Designing a minibinder for an Imm53 family immunity protein

The target is an Imm53 family immunity protein from Actinoplanes, or possibly one domain of it. The binding site lies mostly on its beta strands, where a hydrophobic patch sits beside several charged side chains.

Target sequence: MVLPDRVADDYFDYLANWYAAQCDDDWEHEFGIRLQTLDNPGWNLQIDLVGTELEGQVLGMTRRDLEGGGWIVVAADGALFEVSCDPMSLRLAIHEFKQLVESD

Starting minibinder, 91 residues: QRPLTPMEAFMLAYDRAKEAADRYLDERGLDPSKTRTESDGYPEDGDDNAFSFRYRLANGRELTIRVQVRDGRARIVGADPEAVAAYLREQ

The predicted pose of the binder on its target:
């Protein structure tokens, strides 16, 4: 397969693989990942942490203004990881989640 | 109506704080469209938020405006009046 020898910067695949790893015929019936658009405009990404290795992880809610007029808001309260961002920053939103996973 | 989530509340508070900071400067002759704004804000404990807005001015000066949002109302709680006055003299 040609895809595995590329630099792994496909954040959507990262998210899918993480989600699949949480599925055990129990967790996915109550918890999961939600992605939706915002009227700001923007994206909102919510990832349940309960029952995962990330349960209890806390990030204080912060906003960063990005070059080019973008923005991102990130928080985690131990039970939920949440990001909101401008329409063009969805990859960065998933990157923030990846950083949380890899810092654990 | 359902309560706002913490993130929704934070984003609403940010918008109100930013509007207040921009208005404070606009009323004093600073054109916010001619400055570069950076902000770092986070909720404080309890039922309010505090935000700092750093405006980089054309003359290279940096101006910081602090805004507290309480009960949906924004209040300027810190401004550097010497920096504001210096900017106005150089306009």
């Amino acid at each position: 397969m040609v895809l595995p020898d590329r630099v792994a910067d496909d954040y959507f695949d990262y998210l899918a693989n993480w989600y699949a790893a949480q599925c055990d015929d129990d967790w996915e019936h109550e918890f999961g990942i939600r992605l939706q658009t915002l009227d700001n405009p923007g994206w909102n990404l919510q990832i349940d942490l309960v029952g995962t290795e990330l349960e209890g992880q806390v990030l204080g809610m912060t906003r960063r203004d990005l070059e080019g007029g973008g923005w991102i808001v990130v928080a985690a309260d131990g039970a939920l990881f949440e990001v909101s961002c401008d329409p063009m920053s969805l990859r960065l939103a998933i990157h923030e989640f990846k950083q949380l996973v890899e810092s654990d | 109506q359902r309560p706002l989530t913490p993130m929704e509340a934070f984003m609403l508070a940010y918008d109100r704080a930013k509007e207040a900071a921009d208005r404070y400067l606009d009323e004093r002759g600073l054109d916010p469209s001619k400055t570069r704004t950076e902000s770092d804000g986070y909720p404080e404990d309890g039922d309010d938020n505090a935000f700092s807005f750093r405006y980089r001015l054309a003359n290279g000066r940096e101006l910081t405006i602090r805004v507290q949002v309480r009960d949906g109302r924004a209040r300027i709680v810190g401004a550097d009046p010497e920096a504001v006055a210096a900017y106005l003299r150089e306009q």

No experiments stand behind these structures or binding outcomes; all are computed predictions.

At the start, the binder's first helix lays M7, F10, M11 and Y14 against the site. On its first strand, S39 hydrogen bonds to target D65 and P43 rests on target M61. Each candidate is made from the baseline, the best design so far, and compared with it.

Does M7->V hurt predicted binding?

Prediction: Yes, severely. Binder M7 reaches from the first helix to target M61, V73, V74, E82, V83 and S84, whereas with valine no reliable bound arrangement emerges. Valine is shorter, branches next to the backbone and suits helices less well, so it probably cannot fill the same space. The baseline keeps M7.

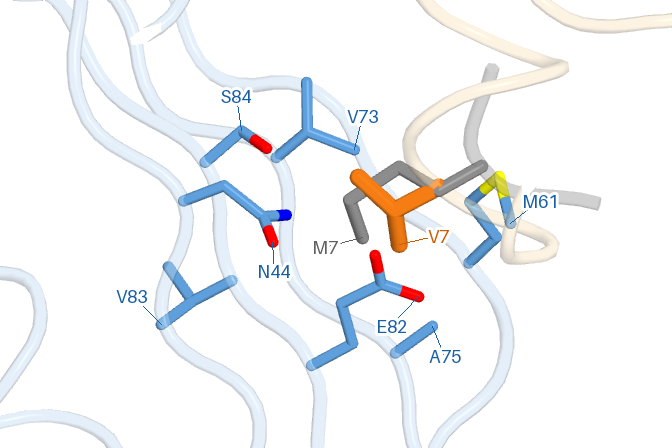
M7->V, with the old side chain in gray, the new one in orange and target residues, including M61, V73 and E82, in blue. Only one of the repeated predictions is pictured each time, with dashes for its possible hydrogen bonds; the text follows the consensus of the predictions, so the two can differ.

After M7->Q and E44->R, is the binder expected to bind more or less avidly?

Prediction: Far less avidly, it seems, and the binder cannot be placed with confidence. Glutamine has about the reach of methionine but brings a polar amide to a largely hydrophobic spot. That is a plausible cause, although the charge reversal at binder E44, a first-strand residue with no lasting target contact, may contribute. Neither mutation is kept.

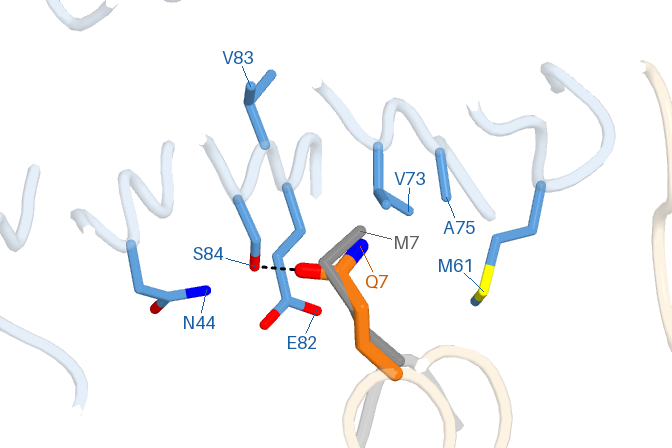
M7->Q among target residues including M61, V73, E82 and S84.

Is the F10->I variant predicted to strengthen or weaken binding?

Prediction: To weaken it greatly. Binder F10, a helical turn from M7, lies against target M61, R63 and V73, and the isoleucine variant yields no trustworthy complex. A broad, flat ring probably covers these side chains in a way that a smaller, branched group cannot. F10 stays.

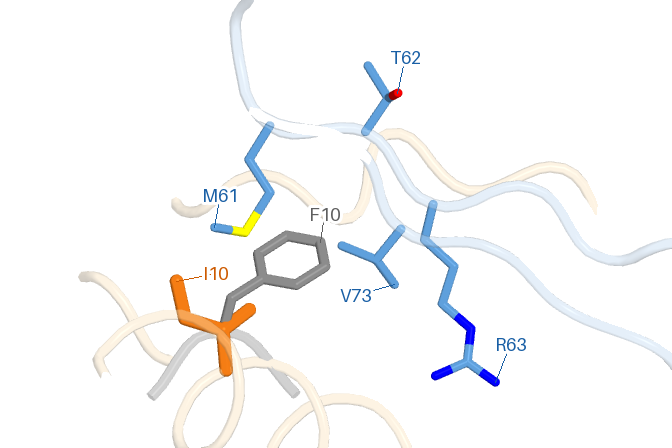
F10->I beside target M61, T62, R63 and V73.

Does the Y55->F variant still hold onto the target as well in the model?

Prediction: Yes, and even better. Binder position 55, on the second strand, makes no stable contact with the target with or without the hydroxyl, so the contacts do not explain the gain. Phenylalanine may suit the binder's own packing better. This candidate becomes the baseline.

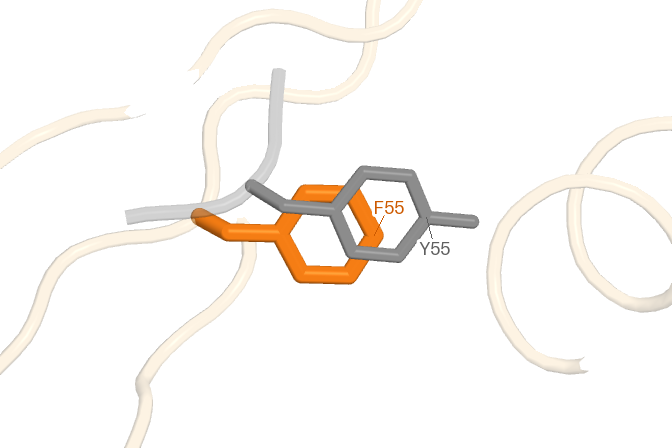
Y55->F, with no target residue near enough to draw.

Should D40->P be prioritized when choosing which binders to make?

Prediction: No, expected binding falls on this baseline. Binder D40, on the first strand, only grazes target R63, and proline has no consistent partner. The hydrogen bond from binder S39 to target D65 disappears, as does the contact of binder P43 with target M61. Proline restricts the backbone and lacks an amide hydrogen, which may unsettle the strand as it currently lies. The baseline stands.

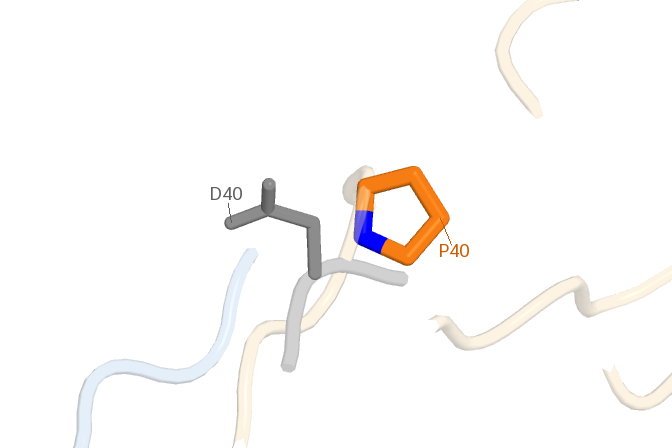
D40->P, with the old binder overlaid on the new pose and no target residue within drawing range.

Do P6->K and F53->I make this a better binder in the model?

Prediction: Yes, they do. Binder position 6, in the first helix, only brushes target M61 either way, and position 53, on the second strand, stays out of steady contact. The changes appear elsewhere: binder M11 gains target V73, binder D15 forms a salt bridge with target R63, and binder E38 meets target L66, while binder P43 leaves target M61. The binder may be settling differently, though neither mutation can be credited alone. Both are carried forward.

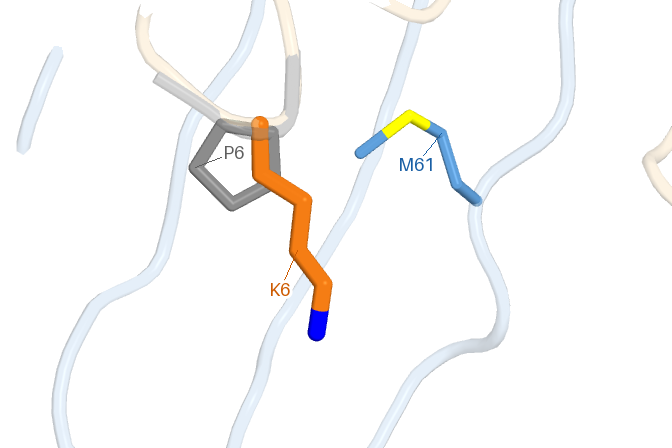
P6->K next to target M61.

Do T37->V and D40->P hurt predicted binding?

Prediction: Yes, badly. On the first strand, binder V37 reaches target R63, where threonine had no regular partner. However, binder D40 now rests against target R64, and proline trades that for a faint touch on target M61. The recently gained contacts of binder M11, D15 and E38 all vanish, suggesting a wider shift. The pair is set aside.

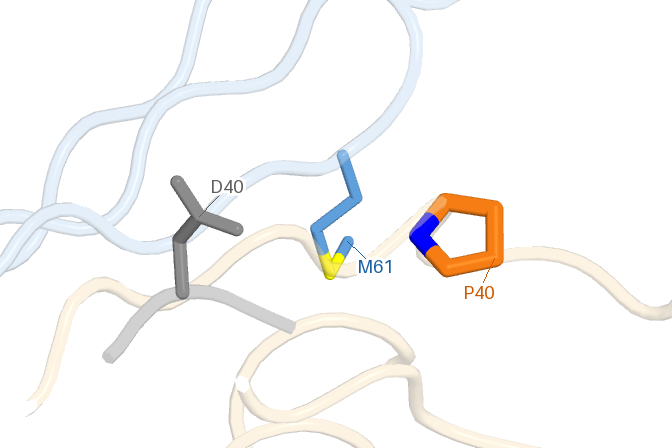
D40->P near target M61, with the old binder overlaid on the new pose.

After L12->V and D40->P, is binding expected to be more or less avid?

Prediction: Much less avid, it seems. Binder position 12, in the first helix, has no lasting target contact as either residue, though valine could weaken the helix. Proline again gives up target R64 and skims target M61. Binder D15 loses its salt bridge to target R63, and binder E38 leaves target L66 and E67. The baseline is unchanged.

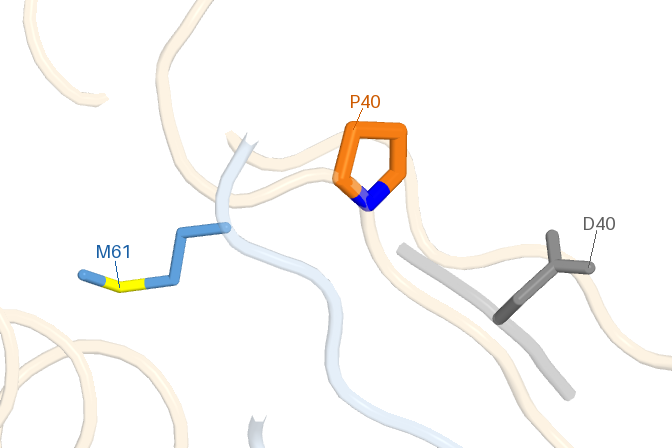
D40->P and target M61, with the old binder superimposed on the new pose.

Is the variant with M7->T, F10->Y and D15->E predicted to strengthen or weaken binding?

Prediction: To weaken it sharply, leaving no dependable bound structure. All three mutations lie in the first helix. Threonine is short and polar for the space M7 fills, tyrosine adds a hydroxyl to the ring over target M61, R63 and V73, and glutamate lengthens the side chain paired with R63. Their effects cannot be separated, and none is kept.

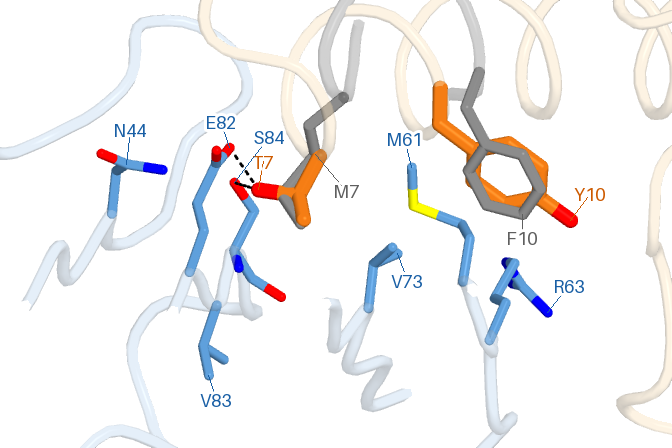
M7->T and F10->Y with target residues including M61, R63, V73 and E82.

Is the K18->E variant expected to hold onto the target as well as before?

Prediction: No, it holds on far less well. Binder K18, further along the first helix, makes only glancing contact with target D65, but glutamate puts a negative charge beside that aspartate. Binder E38 also loses target L66 and E67. Repulsion is the likely cause, suggesting that charge matters even at the rim of the interface. K18 stays.

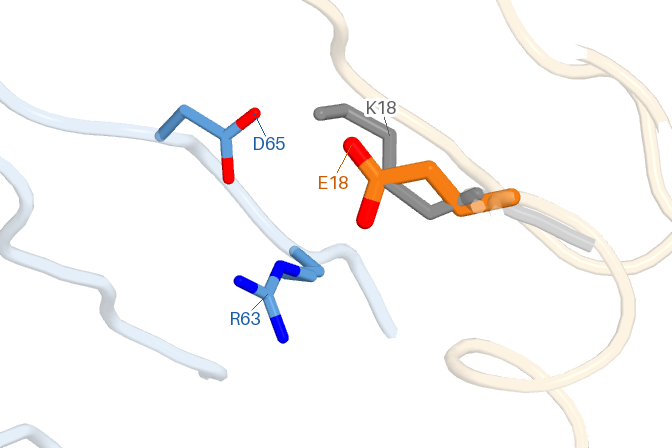
K18->E near target R63 and D65.

Should the candidate with R36->V and D40->P be prioritized?

Prediction: No, computed binding falls a long way. First-strand R36 lies against target E67, a suitable neighbor for a positive side chain, while valine scarcely reaches target D65. Proline once more exchanges target R64 for a light touch on target M61. Binder T37 gains a hydrogen bond to D65 and binder E38 escapes the like charge of E67, but E38 also loses target L66 and binder M7 loses target V74. The baseline remains.

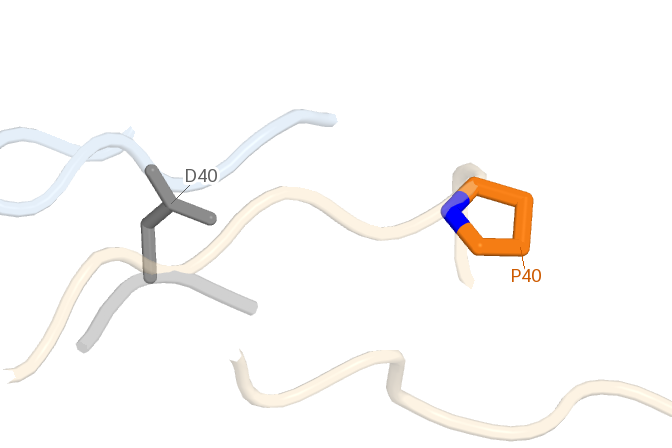
D40->P, with the old binder laid over the new pose and no target residue close enough to show.

Do T37->V, S39->A and N49->W make this a better binder in the model?

Prediction: Yes, they do. In the baseline, binder S39 hydrogen bonds to target D65 through both backbone and side chain. Now binder V37 takes over the backbone pairing and leans on D65, while binder A39 pairs with the backbone of target R63. The first strand appears to slide two residues along its partner.

On the second strand, the large ring of W49 reaches target M61, which asparagine did not engage, and binder K6 closes on M61 too. Binder R36 forms a salt bridge with target E67, and binder E38 moves from target L66 and the like-charged E67 to R64, though binder D15 loses its bridge to R63. No single mutation can claim the gain, and all three enter the baseline.

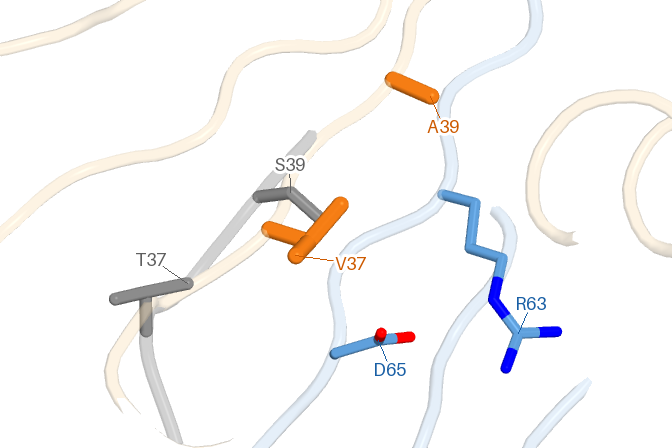
S39->A and T37->V beside target R63 and D65, with the old binder overlaid on the new pose.

Do K6->Y, Y14->W and R36->K hurt predicted binding?

Prediction: Yes, they do. In the helix, Y6 keeps the contact with target M61 and W14 the one with target R63, so the larger side chains find no new partners. On the strand, K36 loses the salt bridge to target E67 and only skims target D65, L66 and E67, although the backbone of binder V37 gains a hydrogen bond to D65. The lost bridge may explain the decline, but it is not tested alone. None is kept.

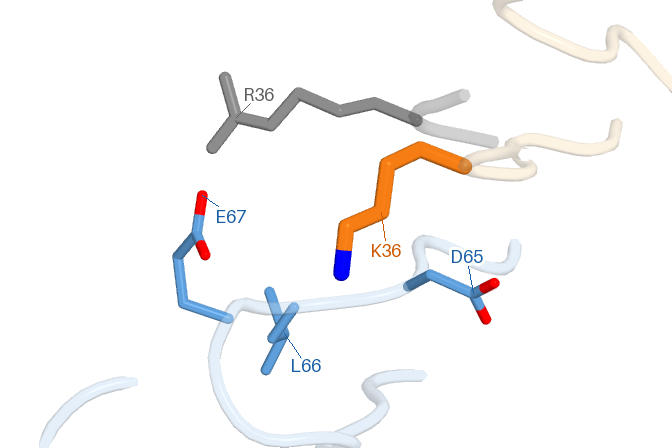
R36->K alongside target D65, L66 and E67.

After M7->I and F10->Y, is the binder expected to bind more or less avidly?

Prediction: Far less avidly, it seems. Binder I7 picks up target V74 and A75 but loses M61 and S84, and binder M11 also leaves S84. Binder Y10 gives up target T62 and hydrogen bonds to the backbone of target R63. Binder T5 gains a hydrogen bond to target E82, and binder K6 a salt bridge to target D77. These polar links apparently cannot make up for the altered packing of the helix. The baseline stands.

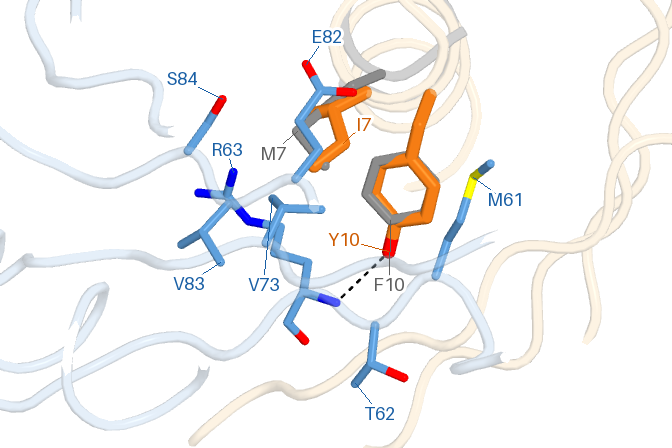
M7->I and F10->Y with target residues including M61, R63, V73 and S84.

Is the variant with D40->P and Y87->F predicted to strengthen or weaken binding?

Prediction: To strengthen it. In this baseline, binder D40 only brushes target M61 and T62, whereas proline sits against T62. Binder K6 loses its packing with M61. Position 87, in the binder's second helix, has no stable target contact before or after. The shifted strand may now accommodate a proline that suited its earlier placement poorly, but Y87->F could also account for the gain. Both are carried forward.

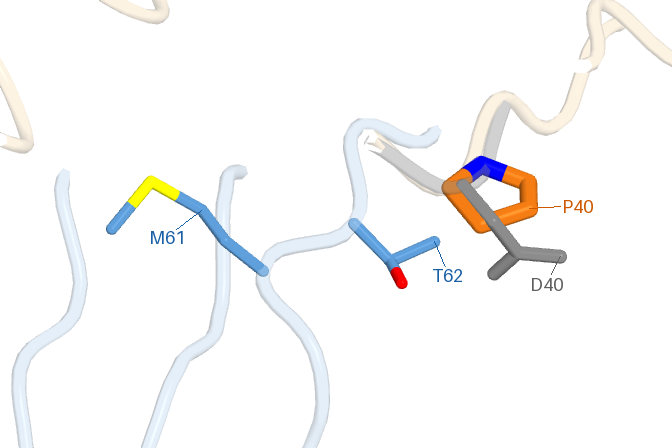
D40->P beside target M61 and T62.

Is the variant with M7->S, V37->L and P40->F expected to hold on as well as before?

Prediction: No, much less well. Binder L37 preserves the backbone bond and packing with target D65, and binder F40 still meets target T62. Binder S7 touches target E82 and hydrogen bonds to target S84 but abandons M61, V73 and V83. That lost hydrophobic contact is the likeliest cause, even though binder K6 returns to M61. None of the three is kept.

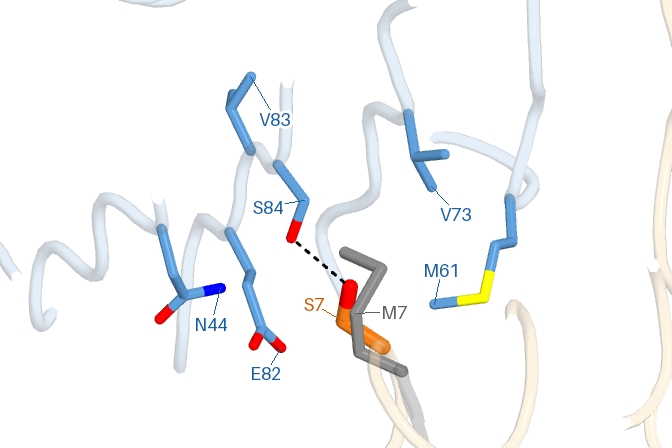
M7->S among target residues including M61, V73, E82 and S84.

The best design overall carries P6->K, T37->V, S39->A, D40->P, N49->W, F53->I, Y55->F and Y87->F. It is predicted to bind far better than the start, and its interface is modelled with confidence.

Final sequence: QRPLTKMEAFMLAYDRAKEAADRYLDERGLDPSKTRVEAPGYPEDGDDWAFSIRFRLANGRELTIRVQVRDGRARIVGADPEAVAAFLREQ

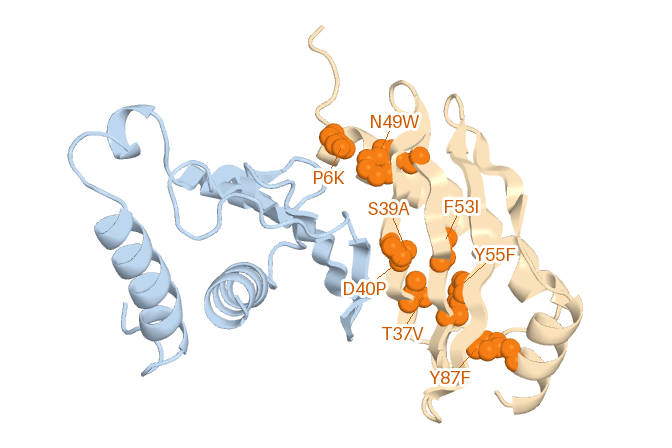
The final complex, with the target in pale blue, the binder in pale orange and side chains that differ from the start as orange spheres.

The predictions favor a binder that pairs a hydrophobic helix face with a strand running along the target's own. On the helix, position 7 wants the long, flexible side chain of methionine against target M61, V73 and E82 to S84, and position 10 wants phenylalanine over target M61 to R63 and V73. Binder M11 covers target W71 and S84, and binder Y14 lies on target R63.

On the strand, binder V37, A39 and G41 make backbone hydrogen bonds to target D65, R63 and M61 respectively, and compact side chains appear to suit these positions. Binder E38 meets target T62 and R64, binder P40 rests on T62, and binder W49 adds an aromatic ring against M61. Arginine at binder position 36 looks worth keeping near target E67.

The predictions argue against short, beta-branched or polar residues at binder position 7, isoleucine at 10, and a negative charge at 18, near target D65. Tyrosine at 10 appears only in unfavorable candidates that also change M7, so its own effect is unknown. Proline at 40 is favored only with the shifted strand and Y87->F, so its value should be judged together with the design around it.